# Fitting an antibody to the charges and greasy patches of an acyl carrier protein

A surface that mixes charged and hydrophobic side chains is a difficult thing to cover. Burying a leucine or methionine generally pays, but burying a charge strips away its water, and the binder has to offer something in return. This largely helical site on the acyl carrier protein from Faecalibacterium posed that problem, with acidic residues and an arginine set among nonpolar neighbors.

Target sequence: MERAEIISQITAILEDVAEVSPEDVTESSVLMDDLDLSSMEILTIVADLEETFGLRIPEKELRNFVTMGDLVDYLAANVG

Starting antibody Fv: VH: EVTLKESGPALVKPTQTLTLTCTFSGFSLNTKLDGVGWIRQPPGKALEWLANIHWNDDKYYNPSLKNRLTISKDTSKNQVVLTMTNMDPVDTATYYCARIEIDLLNVWGQGTMVTVSS VL: DIQMTQSPSSLSASVGDRVTITCLASEDIEKFLAWYQQKPGKAPKLLIYAAEYLKSGVPSRFSGSGSGTDYTLTISSLQPEDFATYYCQQHYDYPWTFGGGTKVEIK

Predicted complex (target, then binder):
């Protein structure tokens, strides 16, 4: 799956779950402090990503997801 | 708004058991990735991590305290309790509880000073 | 256990100066490093996490950098309100450990 498509799908989920404006999102955006996401919102977003991309994200990986780019990198490496 | 407040005795005699309660609001320990940690600071000295308890009841303790520590939670009361046995004057410190969110101590209580003296 | 060696233990600088504080981990901590500011009589306040990301509300004059074992906190233009002790902390592995602290005094 192309990186731009992954970014587009994550951005749509961010807007749906947390009302994040798409124009506020770049790969360098910090999930908790730039996008103002709570841990509950991050978990909801991850669950939606698991369903959308048909994969499981181990809970241990969550501490690695600091920025939007970290999510994109993980999905790019793990989506078959 | 997330807040935490420590409560317990200000003065403890050597060999006694210290019990500290952290009462918090603005989050719940039944939400994944949430936890509470305890940190202490002797007067004029560095911070020392003591223990964590997480939403799933996982517990982690500083091994340098030789199993003197016990941590527990009451999720319905938004409370975490730290017990420390066999107190000694070197344990005199300000004790803090703090919210853990995705392995970060991101909001701290004001701290409570505990003096261990005869 | 991962030892955190913080330097200097104290420093004095003038308002407007660039201040650099270093933190050395005894093993690779993969950027699981936080920086805290503590003012006298107050609880620590989280400034920077994941070595480089500012907590919301922290002034942009604060920045963090580093990887592996070597980490740095920089204050680009020191302000009077930056009088404090600064601590690094690793949360890569248990037990979580703090550096010894750096007391910043303004001349």
């Amino acid at each position: 799956m192309e990186r731009a498509e992954i970014i587009s799908q994550i951005t749509a989920i961010l807007e749906d779950v947390a009302e994040v404006s798409p124009e506020d999102v770049t790969e360098s955006s910090v999930l908790m402090d730039d996008l103002d996401l709570s841990s509950m919102e991050i978990l909801t977003i991850v669950a939606d990503l698991e369903e959308t991309f048909g994969l499981r994200i181990p809970e241990k990986e969550l501490r690695n997801f600091v920025t939007m780019g970290d999510l994109v990198d993980y999905l790019a490496a793990n989506v078959g | 708004e997330v807040t935490l407040k420590e409560s317990g005795p200000a003065l403890v005699k050597p060999t006694q058991t210290l019990t500290l309660t952290c009462t918090f609001s603005g989050f719940s320990l039944n939400t994944k990735l949430d936890g509470v940690g305890w940190i202490r600071q002797p007067p004029g000295k560095a911070l020392e991590w003591l223990a964590n308890i997480h939403w799933n009841d996982d517990k982690y303790y500083n091994p340098s305290l030789k199993n003197r520590l016990t941590i527990s939670k009451d999720t319905s009361k938004n409370q975490v309790v730290l017990t420390m046995t066999n107190m000694d004057p070197v344990d005199t410190a300000t004790y803090y509880c703090a919210r853990i969110e995705i392995d970060l101590l991101n909001v701290w209580g004001q701290g409570t000073m505990v003096t261990v003296s005869s | 256990d991962i030892q955190m060696t913080q330097s200097p233990s104290s420093l004095s600088a003038s308002v407007g100066d660039r201040v650099t504080i270093t933190c050395l981990a005894s093993e690779d901590i993969e950027k699981f490093l936080a920086w805290y500011q503590q003012k006298p009589g107050k609880a620590p306040k989280l400034l920077i996490y994941a070595a480089e990301y500012l907590k919301s509300g922290v002034p942009s004059r604060f920045s963090g950098s580093g990887s592996g074992t070597d980490y740095t906190l920089t204050i680009s233009s020191l302000q009077p309100e930056d009088f404090a002790t600064y601590y690094c902390q690793q949360h890569y592995d248990y037990p979580w450990t703090f550096g010894g602290g750096t007391k910043v005094e303004i001349k």

Residues are numbered sequentially along each chain, rather than by an antibody convention. All structures and binding effects here were predicted by computer, and none was measured at the bench. Each trial mutated the current lead, the best design up to that point, and was compared with it.

## Around target R63 and E59

Trial 1 changed light-chain F to H at position 32, in CDR-L1, and was computed to be unfavorable. The phenylalanine had rested against target R63. The histidine variant could not be placed reliably on the target, so its contacts offered no explanation.

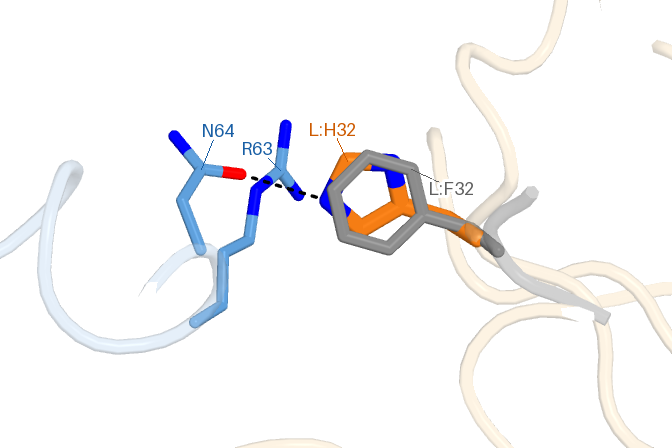
Light-chain F to H at position 32 beside target R63 and N64, with the old side chain in gray, the new one in orange and target residues in blue. Only one of the repeated predictions is pictured each time, with dashes for its possible hydrogen bonds; the description keeps to bonds found in a majority of the models.

In trial 2, heavy-chain W to Y at position 55, in CDR-H2, was computed to be favorable and entered the current lead. Tryptophan had only grazed target E59, whereas tyrosine formed a hydrogen bond with it. Either that bond or the smaller side chain may have helped.

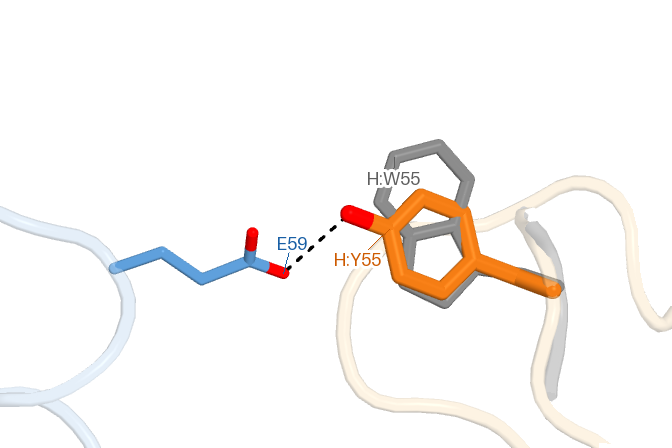
Heavy-chain W to Y at position 55, with target E59.

Light-chain H to Y at position 91, in CDR-L3, was computed to be strongly favorable in trial 3 and was carried forward. Both residues hydrogen-bonded to target R63 through their backbone, and light-chain A50 lost its contact with target V66. These contacts did not explain so large a gain.

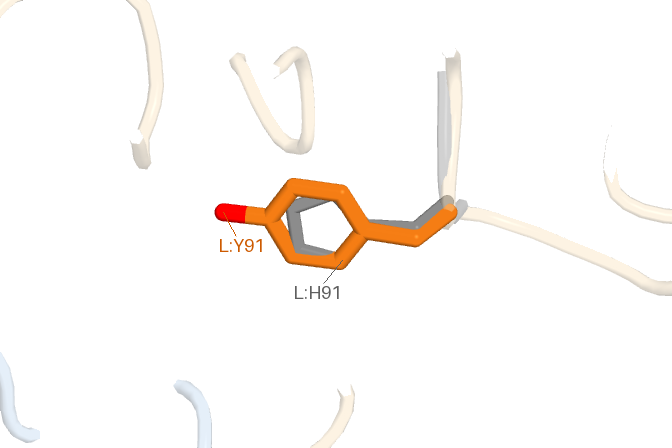
Light-chain H to Y at position 91, with no target residue near enough to draw.

Trial 4 tried light-chain Y to L at position 91, a mutation computed to be strongly unfavorable. The backbone bond to target R63 survived, and light-chain Y49 and A50 even gained contacts with target V30 and V66, respectively. Tyrosine, which stayed, may have mattered by supporting the antibody's own loops.

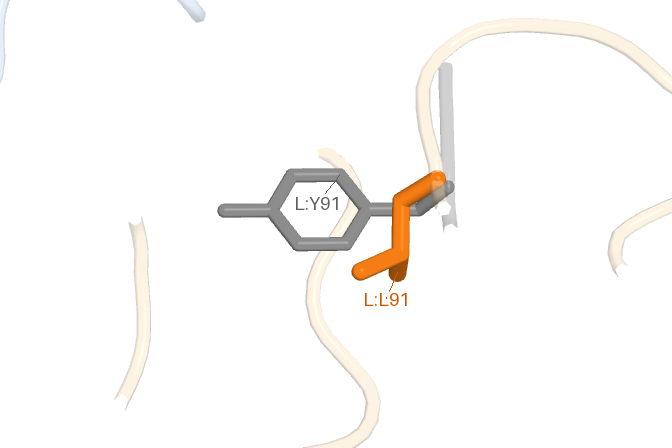
Light-chain Y to L at position 91, with no target residue near enough to draw.

## The helical face around target S39 and L43

Heavy-chain K to L at position 32, in CDR-H1, was computed to be neutral in trial 5 and was not kept. Lysine had touched target L43 and E59, while leucine reached only E59. Heavy-chain I102 meanwhile traded target S39 for M32.

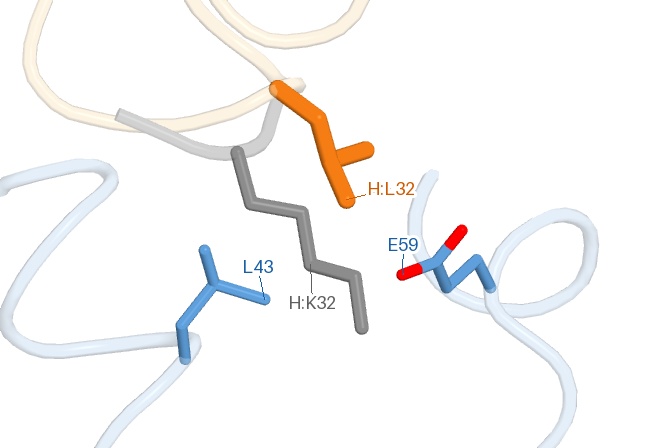
Heavy-chain K to L at position 32, with target L43 and E59.

Trial 6 combined heavy-chain L to W at position 33, in CDR-H1, with light-chain Y to L at position 53, in CDR-L2. The pair was computed to be strongly unfavorable, and no trustworthy binding geometry emerged. The original leucine had nestled against target L43 and L62, and the tyrosine had covered target V30, V66 and T67. Crowding at the first patch or lost coverage at the second could have been responsible.

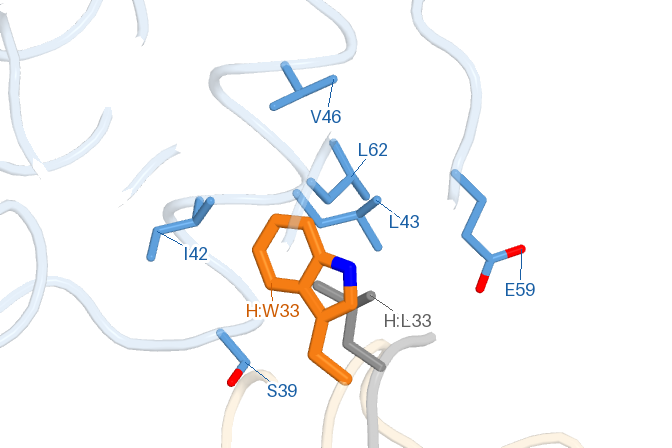
Heavy-chain L to W at position 33, with target residues including I42, L43 and L62.

Trial 7 paired heavy-chain E to F at position 101, in CDR-H3, with light-chain F to T at position 32, and the computed result was unfavorable. Glutamate had hydrogen-bonded to both the backbone and side chain of target S39. Phenylalanine still touched target M32 and S39 and added I42, but could not make those bonds, although heavy-chain T31 gained one to S39. The new light-chain threonine remained against target R63. Neither mutation could be blamed alone, and both were dropped.

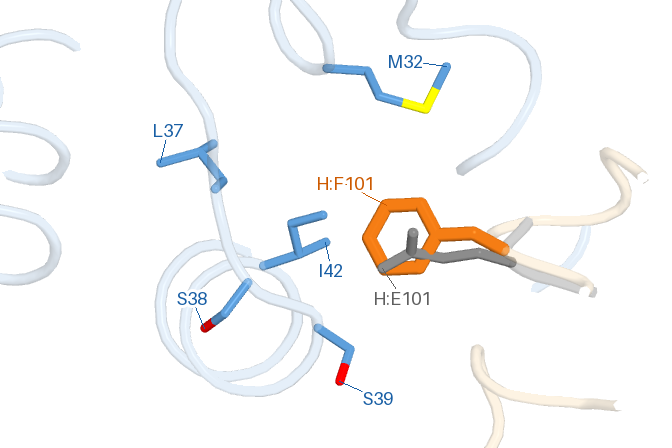
Heavy-chain E to F at position 101, with target residues including M32, S39 and I42.

In trial 8, heavy-chain L to V at position 33 was computed to be favorable and joined the current lead. Valine kept the contact with target L43 but gave up L62, which heavy-chain I102 picked up. The shorter side chain may have let the neighboring loop settle closer.

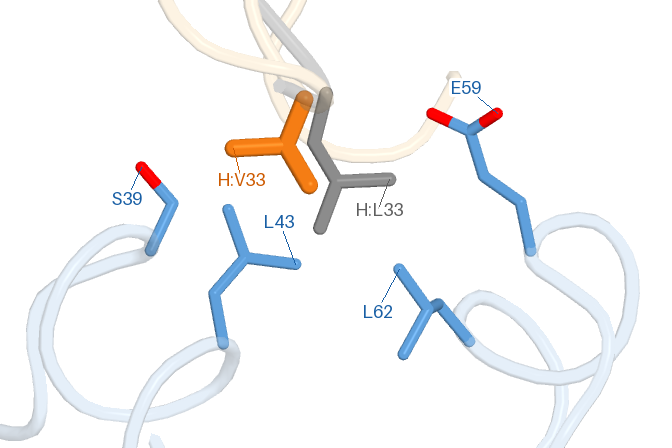
Heavy-chain L to V at position 33, with target S39, L43, E59 and L62.

## The light chain at target D33 and R63

Trial 9, light-chain K to H at position 55 in CDR-L2, was computed to be unfavorable. Lysine had formed a salt bridge with target D33, which histidine hardly reached. Being shorter and mostly uncharged, histidine was probably a poorer partner for the carboxylate.

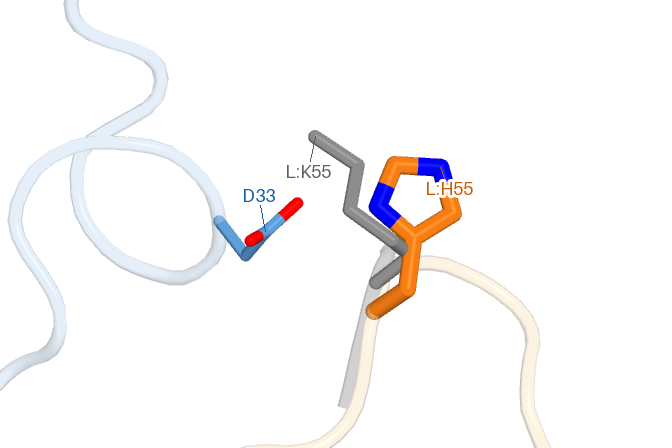
Light-chain K to H at position 55, with target D33.

For light-chain Y to E at position 49, a framework site, the computed effect in trial 10 was strongly unfavorable. Tyrosine had leaned on target D33 and hydrogen-bonded to it. Glutamate touched target V66 but put a negative charge beside D33, likely turning attraction into repulsion.

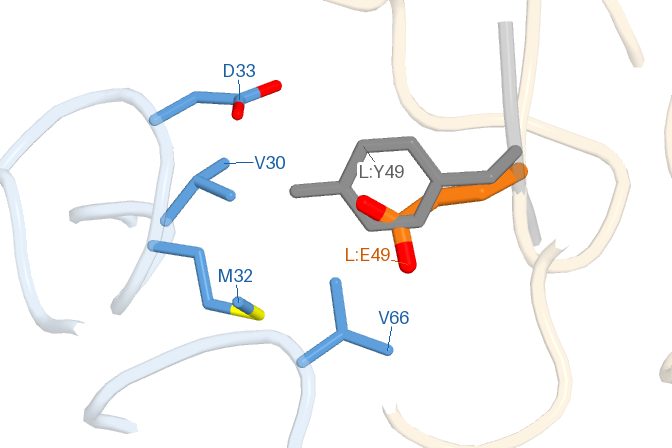
Light-chain Y to E at position 49, with target V30, M32, D33 and V66.

Trial 11 changed light-chain Y to N at position 91 and was computed to be unfavorable. Once again, the backbone bond to target R63 persisted. Histidine, leucine and asparagine had all trailed tyrosine, suggesting an indirect role for its large aromatic side chain.

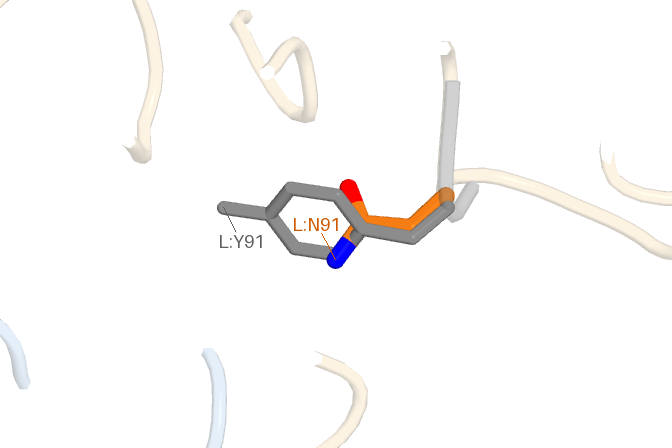
Light-chain Y to N at position 91, with no target residue near enough to draw.

## Heavy-chain loops near target S39 and E59

Heavy-chain R to L at position 99, in CDR-H3, made no appreciable computed difference in trial 12, so arginine stayed. It had only brushed target S39, and leucine found no consistent partner. Heavy-chain E101 also lost its hydrogen bonds and packing with S39, which cautioned against treating those bonds as essential.

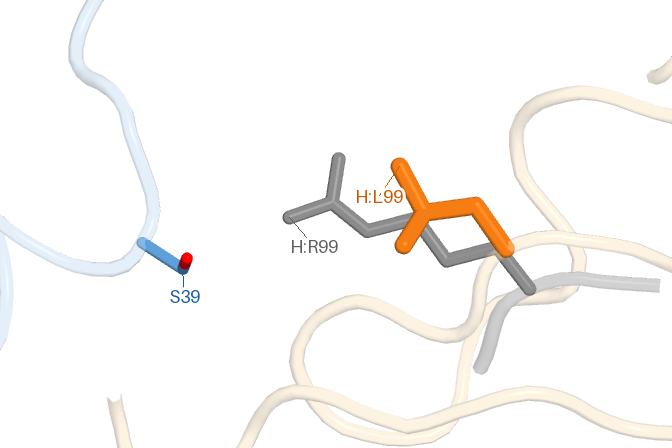
Heavy-chain R to L at position 99, with target S39.

Trial 13 made two heavy-chain mutations, K to N at position 32 and Y to L at position 55. Together they were computed to be favorable, and both entered the current lead. Lysine had lain against target E59, which asparagine only skimmed. The tyrosine was by then scarcely touching E59, and leucine made no lasting target contact. Heavy-chain V33 gained a contact with E59, so the smaller residues may have made room, but neither could be credited separately.

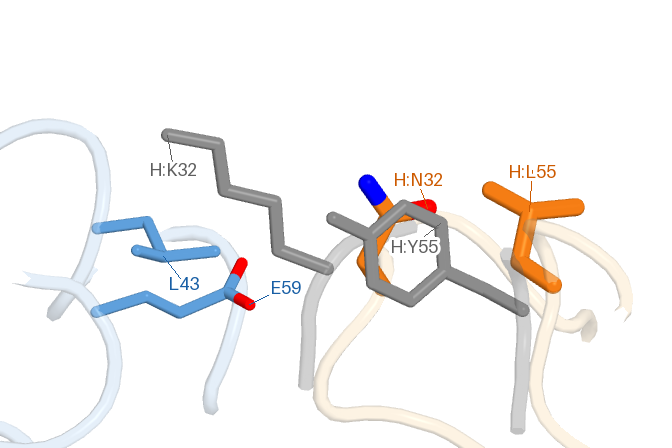
Heavy-chain K to N at position 32 and Y to L at position 55, with target L43 and E59.

## Polar partners for target D33, S39 and R63

In trial 14, light-chain Y to R at position 49 was computed to be unfavorable. Arginine replaced the tyrosine's hydrogen bond to target D33 with a salt bridge and touched target M32. However, light-chain K55 lost its own bridge to D33, suggesting that the two cations competed for one carboxylate.

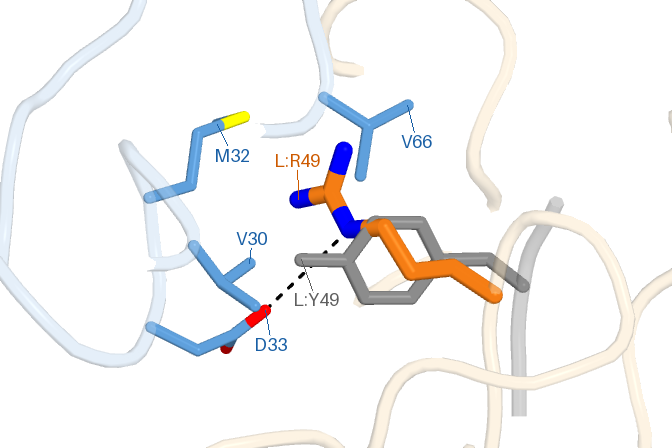
Light-chain Y to R at position 49, with target V30, M32, D33 and V66.

Two heavy-chain CDR-H1 mutations, T to I at position 31 and D to M at position 34, were computed to be roughly neutral in trial 15 and were not adopted. Isoleucine kept the threonine's contacts with target M40 and L43 and added S39. Methionine forfeited the aspartate's hydrogen bond to S39, and heavy-chain N30 lost touch with M40. Gains and losses may have canceled.

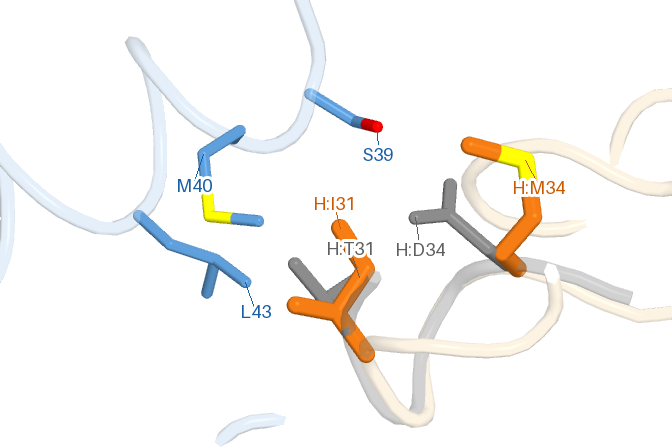
Heavy-chain T to I at position 31 and D to M at position 34, with target S39, M40 and L43.

Trial 16 introduced light-chain F to E at position 32, which was computed to be strongly unfavorable. Like phenylalanine, glutamate lay against target R63, and it added a salt bridge. That arginine already had a partner in heavy-chain D103, so a second charge may not have repaid the cost of shedding water and losing the phenyl ring.

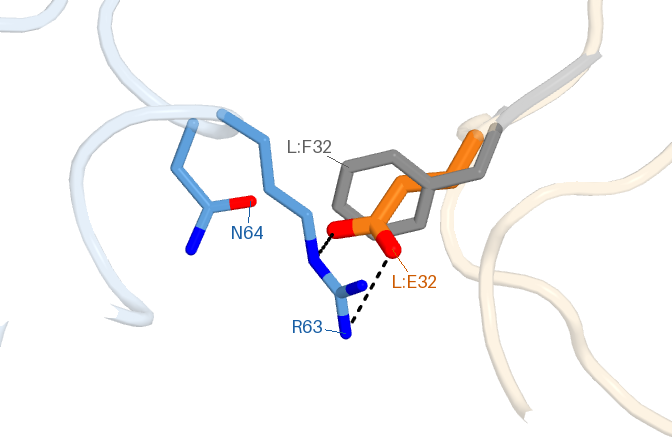
Light-chain F to E at position 32, with target R63 and N64.

## The whole interface

The best design came from trial 13 and was computed to be far more favorable than the start. It carried heavy-chain N32, V33 and L55 and light-chain Y91, and its interface was predicted with confidence.

Final sequence: VH: EVTLKESGPALVKPTQTLTLTCTFSGFSLNTNVDGVGWIRQPPGKALEWLANIHLNDDKYYNPSLKNRLTISKDTSKNQVVLTMTNMDPVDTATYYCARIEIDLLNVWGQGTMVTVSS VL: DIQMTQSPSSLSASVGDRVTITCLASEDIEKFLAWYQQKPGKAPKLLIYAAEYLKSGVPSRFSGSGSGTDYTLTISSLQPEDFATYYCQQYYDYPWTFGGGTKVEIK

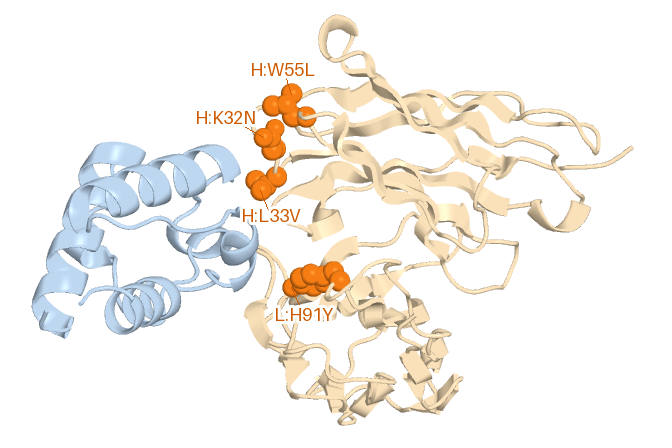
The final complex, with the target in pale blue, the binder in pale orange and side chains that differ from the start as orange spheres.

At target D33, the predictions favored one cation and one neutral hydrogen-bonding side chain, light-chain K55 and Y49, backed by the backbone of light-chain S56. At target R63, they favored the carboxylate of heavy-chain D103, the phenyl ring of light-chain F32 and backbone bonds from light-chain Y91 and Y92. Tyrosine was preferred at position 91 even though its contacts did not show why.

Elsewhere in the best model, light-chain Y53 covered target V30, V66 and T67, heavy-chain D34 and E101 hydrogen-bonded to target S39, and heavy-chain T31 met target M40 and L43, though none was mutated alone. Against target L62, the predictions favored a compact hydrophobic residue, heavy-chain V33, alongside heavy-chain I102. Heavy-chain positions 32 and 55 did well with smaller side chains.

The predictions argued against an acid or a competing cation beside target D33, and against trading the ring at target R63 for another charge. On this surface, an added contact or salt bridge did not by itself mean better predicted binding.